Design review of an antibody Fv against a Bacteroidales XRE family transcriptional regulator

An arginine on a helix near the N-terminus is the most distinctive residue of this site on an XRE family transcriptional regulator from Bacteroidales. Its long side chain offers both a surface for packing and a charged tip for hydrogen bonds, and its neighbours include aromatic and acidic residues.

The target sequence is: MKPIGELIRERLQAEERSVAWFARKLSCSRANVYKIFRKEYIDTELLTRISRILDYDFFQYFSDHLKEE

The starting Fv is: VH: QVQLVQSGAEVKKPGASVKVSCKASGYYFGVANMHWVRQAPGQGLEWMGRILPGKGATKYAPRLQDRVTMTRDTSTSTVYMELSSLRSEDTAVYYCARAVSPRADYWGQGTTVTVSS VL: DVVMTQSPLSLPVTLGQPASISCKSSQSAENEDGEEYLNWFQQRPGQSPRRLIYEVSNLDSGVPDRFSGSGSGTDFTLKISRVEAEDVGVYYCMQTWMSPYTFGQGTRLEIK

Predicted complex (target, then binder):
Amino acid sequence: MKPIGELIRERLQAEERSVAWFARKLSCSRANVYKIFRKEYIDTELLTRISRILDYDFFQYFSDHLKEE
Amino acid sequence: QVQLVQSGAEVKKPGASVKVSCKASGYYFGVANMHWVRQAPGQGLEWMGRILPGKGATKYAPRLQDRVTMTRDTSTSTVYMELSSLRSEDTAVYYCARAVSPRADYWGQGTTVTVSS
Amino acid sequence: DVVMTQSPLSLPVTLGQPASISCKSSQSAENEDGEEYLNWFQQRPGQSPRRLIYEVSNLDSGVPDRFSGSGSGTDFTLKISRVEAEDVGVYYCMQTWMSPYTFGQGTRLEIK
């Protein structure tokens, strides 16, 4: 299972947006964004905000993983 | 194990179209861009464009934008590249590719398209 | 378009010796974060390309540490500290900051 932070970074790059842009959307520092990229686990409130900002349903990632053996 | 498997070689006449498929397995199809890159015989690499499969959003190299269309079928985890109005200079190996930052990239095996009269 | 210029285009190297490939861009590959989206690819004979280095100097997983990347601004370098037989192939730099994404012309590395 890929760490959620790596998936978030991959999606940010796919949207072709900078870390600075993402930090502004999240109302946090660039340093905090880099910390997010290293996370293995993330609270659902933050993940909801990130999903809306990056226009990708990150909850489906977890749901799909539960279906894998 | 991420795999990108492309459709087989094609021979076309000038003026025709070709549609190359790229089936992805072993990763999350909709999260990241799929790129198309081609290589004419004995030549370097040329980026053709990319598609973000979940959204279907595309961006094409300006040189090709009038002739290239990229689409996807999310139910089969497959992306397609169609190039129309083929010319002899379109003879090339066509690759689909996906970079999985920060750890690795993945490339299809390549699809040879030959355009000859 | 950003033009990527590689030198040399042909690089014969003796086994065990170092190799160095230059890549110059017509404009900066730097984003507002100061990240430089310059990548290096290897294409062995008869194979698909493989990324070696992303963002100037970061080795991809499974790439031997004899490969290194450096540079900034418009001047970038790929180095192989000790060339091995398996390193034969064509090497490309690529910028992925500005559309269209563009490759250098390629550098053919051969064992002499």

Residues are numbered sequentially along each chain, not by an antibody scheme. All structures here are modelled, and each effect on binding is a computational judgement of the predicted interface, not a measurement.

At the start, VH CDR-H1 and CDR-H2 gather around that arginine, target Arg11, while CDR-H3 meets target Glu6, Glu10 and Gln13 on the same helix. VH Arg50, VH Lys59 and VL Tyr101 converge on target Glu16 in the following loop. Acidic residues of VL CDR-L1 reach target Ser18 to Ala20, Arg24, Arg30 and Tyr34. Each step is made on the best design so far, called the reference, and compared with it.

Step 1 is VH Gly30Leu in CDR-H1, and predicted binding is unchanged. Either residue hydrogen bonds to target Arg11 through its backbone, and the leucine side chain finds no steady partner. A salt bridge appears elsewhere, between VL Glu55 and target Arg9, without evident benefit. The starting design remains the reference.

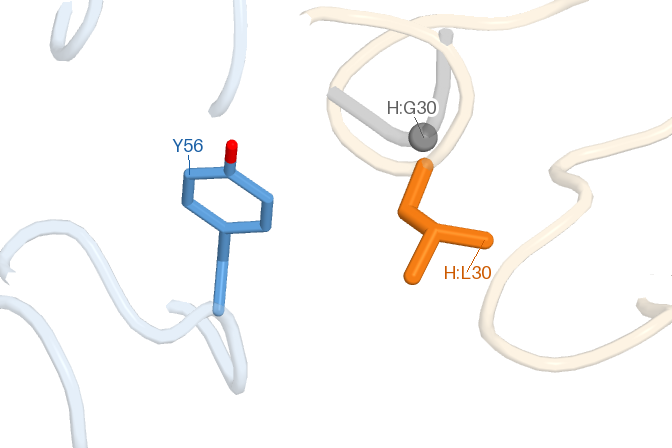
VH Gly30Leu beside target Tyr56, with the old side chain in gray, the new one in orange and the target in blue. The close-ups each come from a single predicted structure, whose polar contacts are dashed; the discussion ignores those that don't recur across predictions.

Step 2, VH Ala99Leu/Arg103Ser in CDR-H3, is predicted to improve binding. VH Arg103 gives up a salt bridge with target Glu6, and the serine instead hydrogen bonds to target Lys2 and Glu10. VH position 99 has no lasting target contact before or after. VH Ser101 gains a backbone hydrogen bond to target Gln13, while VH Val31 loses its own to target Arg11. A small polar residue may let the loop settle better against the helix, but neither substitution is tested alone. Both are carried forward.

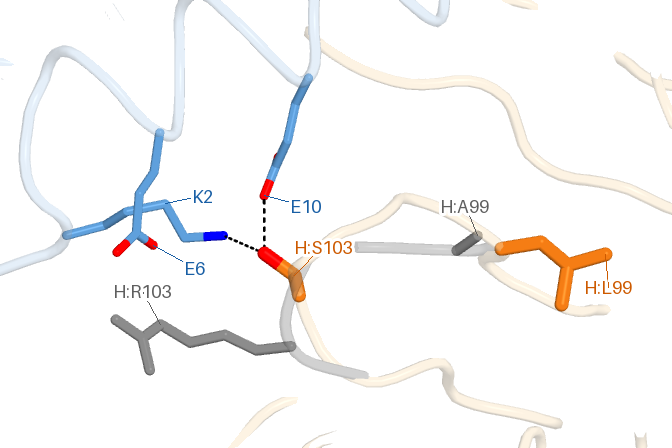
VH Arg103Ser and Ala99Leu with target Lys2, Glu6 and Glu10.

In step 3, VH Asn33Met/Arg98His/Pro102Glu, predicted affinity falls sharply. In the reference, VH Asn33 hydrogen bonds to the backbone of target Ala14, VH Arg98 forms a salt bridge with target Glu10, and VH Pro102 rests against target Arg9. The variant cannot be placed reliably on the target, so its contacts are unknown. Loss of those polar interactions is a plausible cause, though no single substitution can be blamed. None is kept.

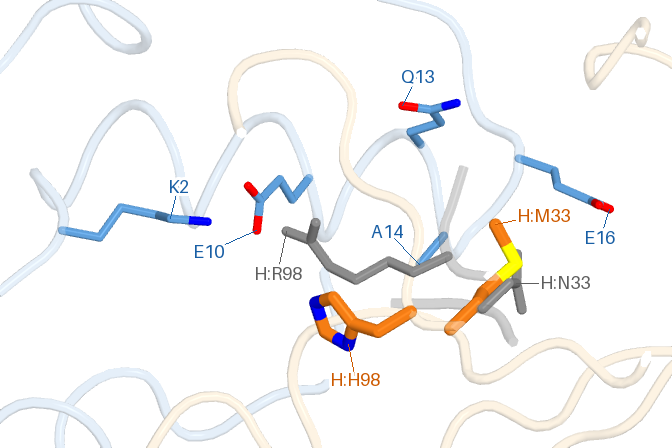
VH Asn33Met and Arg98His with target Lys2, Glu10, Gln13, Ala14 and Glu16.

Step 4, VH Val31Ile/Pro102Gly, is expected to help. The isoleucine keeps valine's packing with target Leu7, Arg11 and Tyr56, and its extra carbon extends the contact to target Phe58. The glycine only grazes target Arg9, where proline lay against it, but the backbone of VH Ser101 now hydrogen bonds to that arginine, as does VH Ser103. The VH Ser101 side chain loses its bond to target Gln13. Fuller packing or a more adaptable CDR-H3 could account for the gain, and the pair enters the reference.

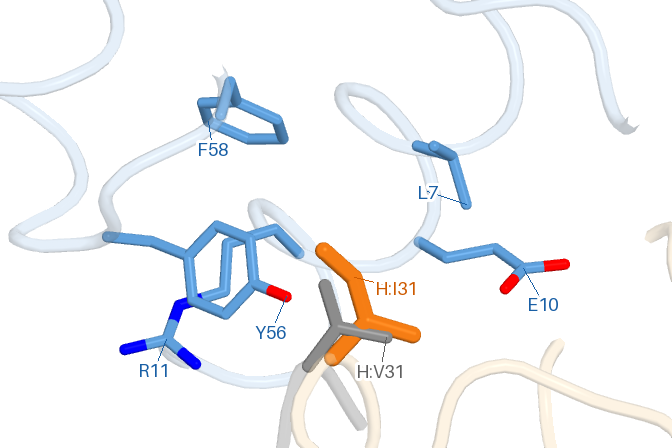
VH Val31Ile among target Leu7, Glu10, Arg11, Tyr56 and Phe58.

Step 5 makes VH Arg98Asn at the base of CDR-H3, and predicted binding is reduced. Arginine pairs with target Glu10 despite the nearby positive charge of target Lys2, whereas the shorter, neutral asparagine holds no steady contact. Other contacts slip too, including VH Ile31 with target Phe58. The salt bridge appears to outweigh any repulsion, and arginine stays.

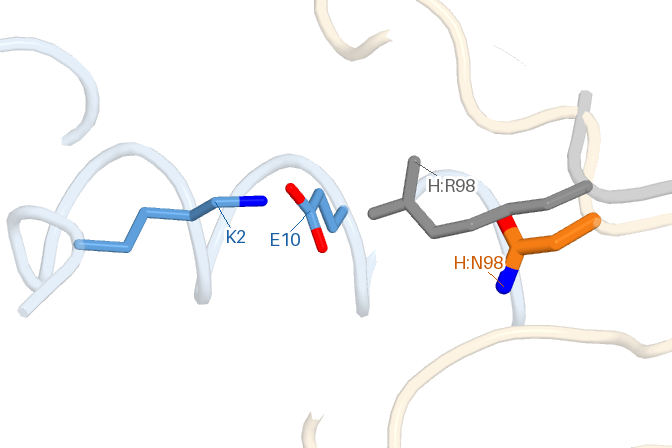
VH Arg98Asn with target Lys2 and Glu10.

Step 6 combines VH Arg98Leu with VL Asp33Gly and is expected to hurt badly. Leucine cannot replace the salt bridge to target Glu10. In CDR-L1, VL Asp33 accepts hydrogen bonds from the backbone of target Val19 and Ala20 and pairs with target Arg30; glycine offers only a backbone hydrogen bond to that arginine. The drop is larger than in step 5, which hints that the aspartate matters, although the VH replacement also differs. The reference stands.

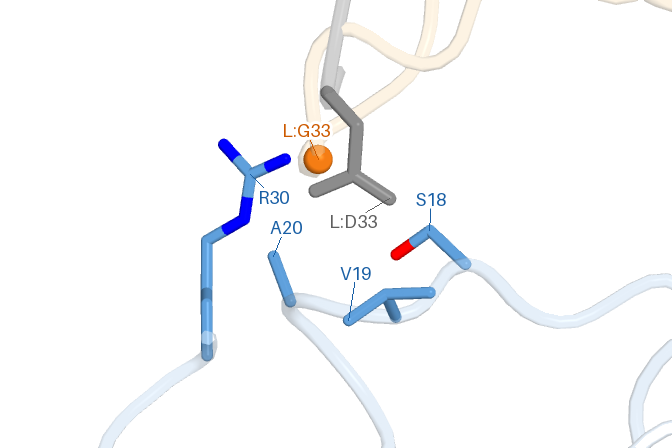
VL Asp33Gly with target Ser18, Val19, Ala20 and Arg30.

The step 7 variant, VL Asp33Tyr/Tyr101Arg, is expected to be a much weaker binder. The new tyrosine lies against target Ala20 and hydrogen bonds to target Arg24, but reproduces neither the aspartate's bonds to the target backbone nor its salt bridge. Neighbouring VL Glu32 also loses hold of target Ser18 and Ala20, perhaps displaced by the ring. In CDR-L3, VL Arg101 does not keep the hydrogen bond to target Glu16, despite its complementary charge. Either substitution could contribute, and the pair is set aside.

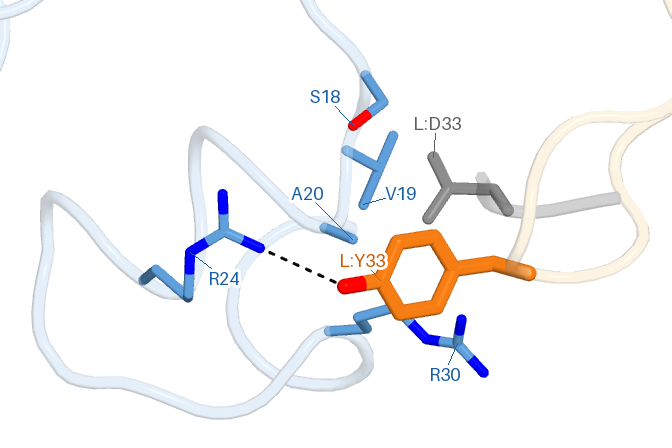
VL Asp33Tyr with target Ser18, Val19, Ala20, Arg24 and Arg30.

Step 8, VH Leu52Ile in CDR-H2, leaves predicted binding about the same. Leucine sits against target Arg11 and Ala14, while isoleucine only brushes these and target Glu15. The looser fit has no clear cost, suggesting that the exact shape here is of minor importance. Leucine is retained.

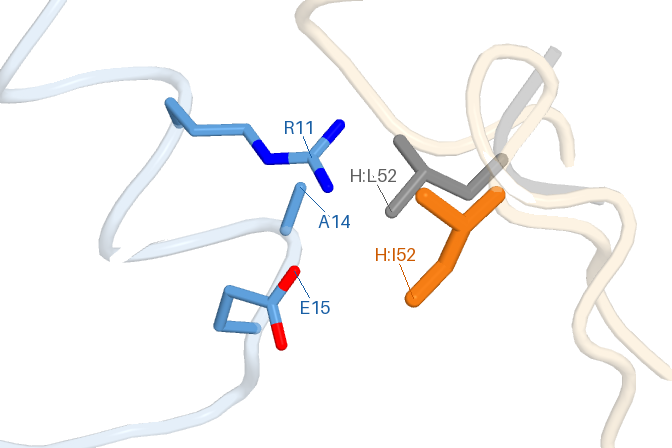
VH Leu52Ile near target Arg11, Ala14 and Glu15.

With VH Lys59Arg in step 9, predicted affinity holds level. Both of these CDR-H2 side chains form a salt bridge with target Glu16, so either positive group seems to serve. The reference keeps lysine.

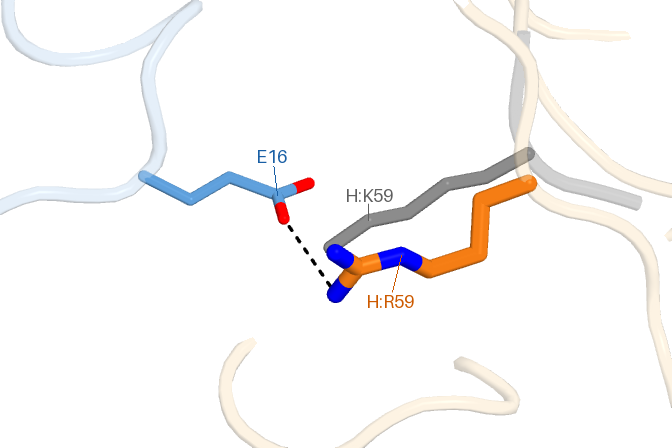
VH Lys59Arg facing target Glu16.

Step 10 joins VH Asn33Asp to VL Tyr101Phe and is predicted to impair binding severely. No dependable bound arrangement emerges, so only the old contacts offer clues. The asparagine amide can donate a hydrogen bond to the backbone of target Ala14, which aspartate cannot, and phenylalanine lacks the hydroxyl that bonds to target Glu16. A new negative charge near that glutamate may add to the damage. Both substitutions are dropped.

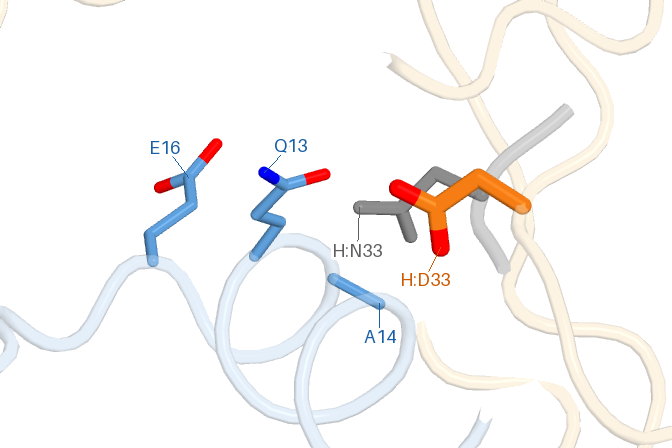
VH Asn33Asp with target Gln13, Ala14 and Glu16.

In step 11, VH Ile31Asn/Arg98His, predicted binding is reduced. Asparagine still meets target Arg11 and Tyr56, but trades the packing with target Leu7 and Phe58 for a hydrogen bond to the Leu7 backbone. Histidine scarcely reaches target Glu10, and VH Ser103 loses its bond to target Arg9. Given step 5, the missing salt bridge could be explanation enough, leaving the cost of a polar residue at VH 31 uncertain. Neither is adopted.

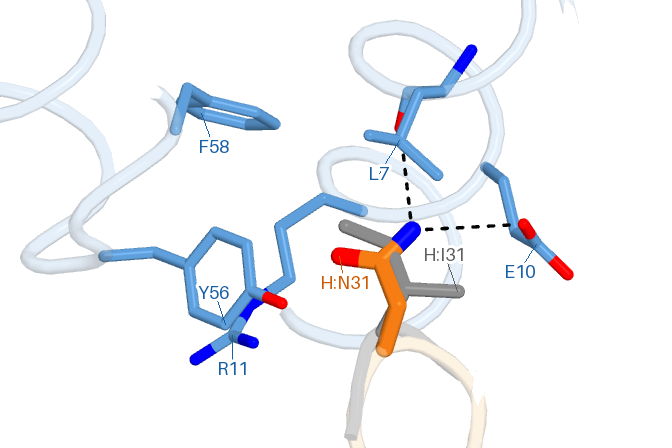
VH Ile31Asn among target Leu7, Glu10, Arg11, Tyr56 and Phe58.

Step 12, VH Ala32Ser/Arg50Tyr, is expected to make little difference. VH position 32 only skims target Ala14 in either form. At VH 50 in CDR-H2, tyrosine replaces the salt bridge to target Glu16 with a hydrogen bond and packing. A charge may be dispensable here because VH Lys59 still pairs with that glutamate. The reference does not change.

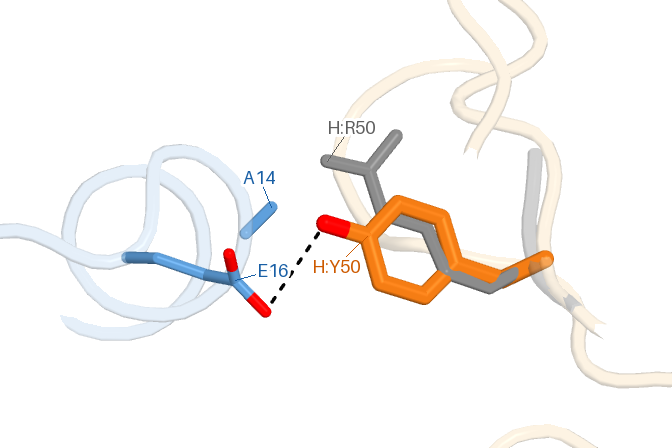
VH Arg50Tyr with target Ala14 and Glu16.

Step 13 is VL Asp33Val alone, and predicted affinity falls steeply. Valine is close to aspartate in size, yet makes only glancing contact with target Ala20 and Arg30. Target Val19 and Ala20 begin a helix, where exposed backbone NH groups suit a carboxylate, and target Arg30 supplies an opposite charge. Glycine, tyrosine and valine all lack that carboxylate, which plausibly links this result to steps 6 and 7. Aspartate stays.

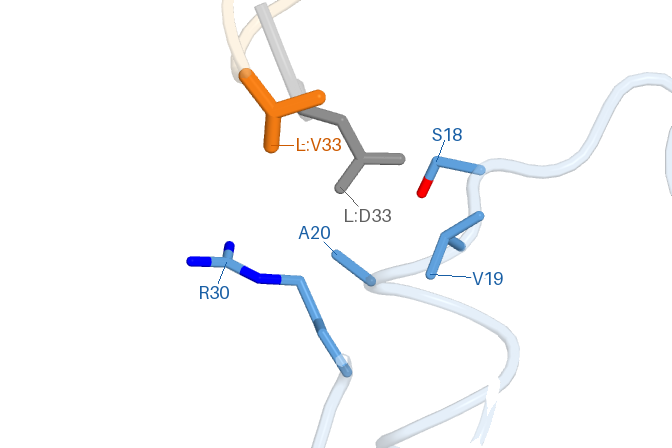
VL Asp33Val with target Ser18, Val19, Ala20 and Arg30.

Step 14 is the reversion VH Ile31Val, and predicted binding is essentially unchanged. Valine gives up target Phe58 but still packs with target Leu7, Arg11 and Tyr56. The gain in step 4 therefore probably owes more to VH Pro102Gly, which this variant retains. Isoleucine remains in the reference.

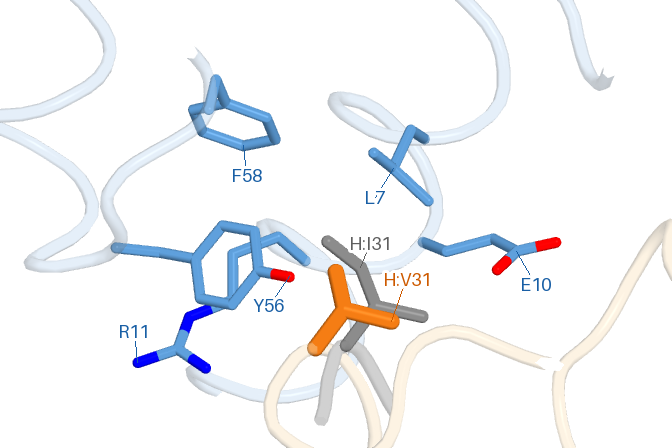
VH Ile31Val among target Leu7, Glu10, Arg11, Tyr56 and Phe58.

Step 15, VH Asn33Ser/Ser101Arg, is expected neither to help nor to hurt. Serine at VH 33 loses the hydrogen bond to target Ala14. Arginine at VH 101 preserves the backbone bonds to target Arg9 and Gln13 and adds packing against the glutamine. The changes may offset each other, or the Ala14 bond may be dispensable; either way, its loss alone is a doubtful explanation for steps 3 and 10. The pair is not taken up.

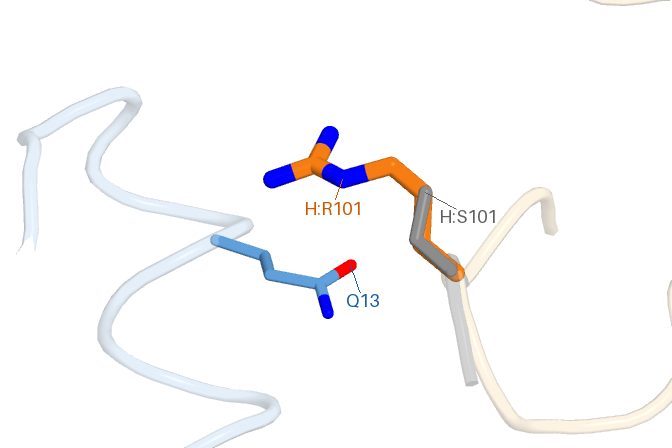
VH Ser101Arg beside target Gln13.

In step 16, VH Gly54Ser in CDR-H2, predicted affinity rises. Glycine has no steady contact, whereas serine hydrogen bonds to target Arg11 and nestles against target Tyr56. The small hydroxyl side chain seems to put vacant space to use, outweighing the packing lost between VH Leu52 and target Ala14. This variant becomes the reference.

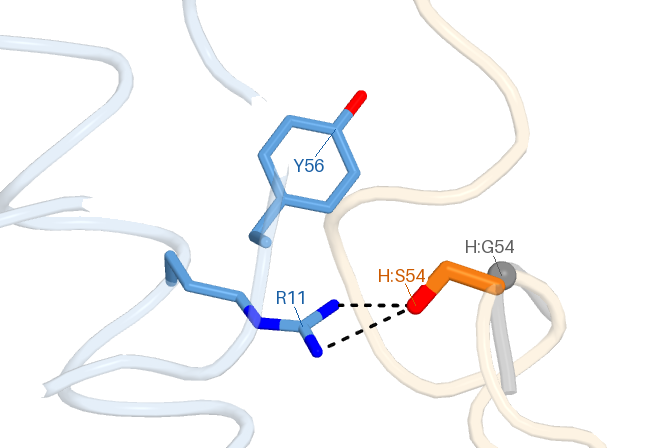
VH Gly54Ser with target Arg11 and Tyr56.

Step 17, VH Tyr28Phe/Arg50His/Arg98Glu, is predicted to impair binding. In CDR-H1, phenylalanine keeps the aromatic packing with target Tyr56 and Tyr61 but loses the hydrogen bond to target Asp64. Histidine hydrogen bonds to target Glu16 in place of a salt bridge. Glutamate at VH 98 carries the same charge as target Glu10 and no longer engages it. That fits the other replacements of VH Arg98, though all three substitutions may contribute. None is kept.

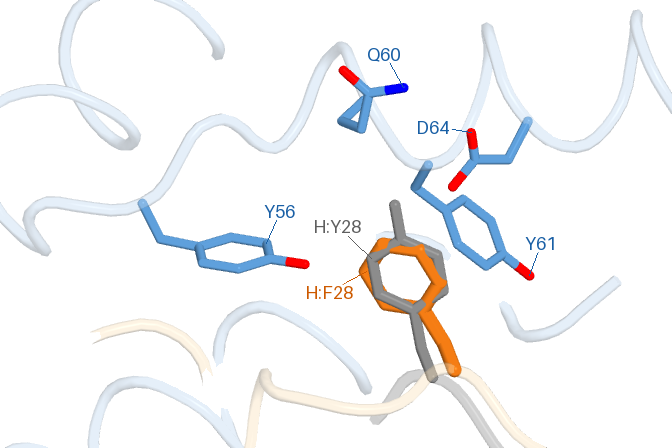
VH Tyr28Phe with target Tyr56, Gln60, Tyr61 and Asp64.

Step 18 combines VH Gly30Leu/Ala57Glu with VL Tyr101Arg, and predicted binding is improved. VH Leu30 keeps the backbone bond to target Arg11 and, unlike in step 1, leans on target Tyr56, which also gains a hydrogen bond with VH Tyr28. VH position 57 has no stable contact either way, and VL Arg101 only grazes target Glu16, where tyrosine made a hydrogen bond. Closer packing around target Tyr56 is a reasonable explanation, but the substitutions are not separated on this background. The tolerance of VL Arg101 also points to VL Asp33Tyr as the main problem in step 7. All three are carried forward.

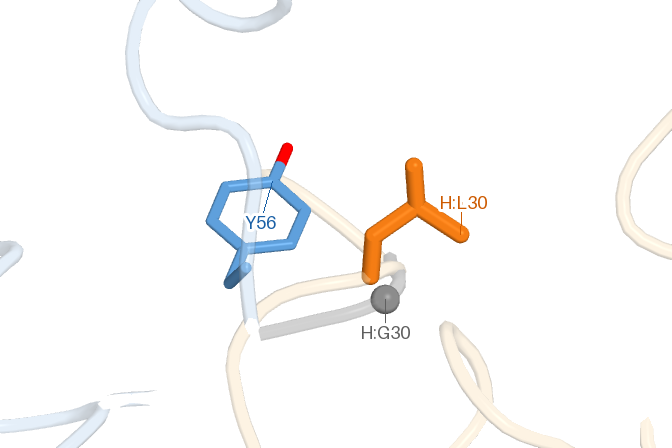
VH Gly30Leu beside target Tyr56.

The step 18 design is the best overall and is expected to be a far stronger binder than the starting Fv. It carries VH Gly30Leu/Val31Ile/Gly54Ser/Ala57Glu/Ala99Leu/Pro102Gly/Arg103Ser and VL Tyr101Arg.

Its sequence is: VH: QVQLVQSGAEVKKPGASVKVSCKASGYYFLIANMHWVRQAPGQGLEWMGRILPSKGETKYAPRLQDRVTMTRDTSTSTVYMELSSLRSEDTAVYYCARLVSGSADYWGQGTTVTVSS VL: DVVMTQSPLSLPVTLGQPASISCKSSQSAENEDGEEYLNWFQQRPGQSPRRLIYEVSNLDSGVPDRFSGSGSGTDFTLKISRVEAEDVGVYYCMQTWMSPRTFGQGTRLEIK

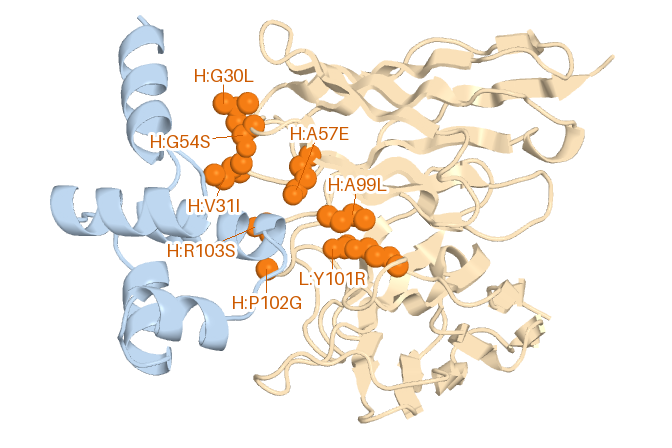
The whole final complex, with the target in pale blue, the binder in pale orange and the side chains that differ from the start as orange spheres.

The predictions favor a binder anchored by charge in both chains. VL 33 calls for aspartate, which caps the helix at target Val19 and Ala20 and pairs with target Arg30. VH 98 calls for arginine, long and positive enough to engage target Glu10. Every variant that replaces either is predicted to bind less well, and a single substitution supports the point at each position.

Around target Arg11 and Tyr56, the predictions favor serine at VH 54 and accept either valine or isoleucine at VH 31. Tyrosine at VH 28 and leucine at VH 30 complete that patch in the best design, though their separate worth is unproven. In CDR-H3 the preference is for small residues, glycine at VH 102 and, less certainly, serine at VH 103, with the loop hydrogen bonding to target Arg9, Glu10 and Gln13. Target Glu16 appears more accommodating, taking lysine or arginine at VH 59 and arginine or tyrosine at VH 50.

The predictions argue against losing the carboxylate at VL 33 and against neutral or acidic residues at VH 98. Methionine and aspartate at VH 33 also deserve caution: each appears only alongside other substitutions, but both variants lose a reliable predicted complex, while one with a small, neutral serine there is tolerated.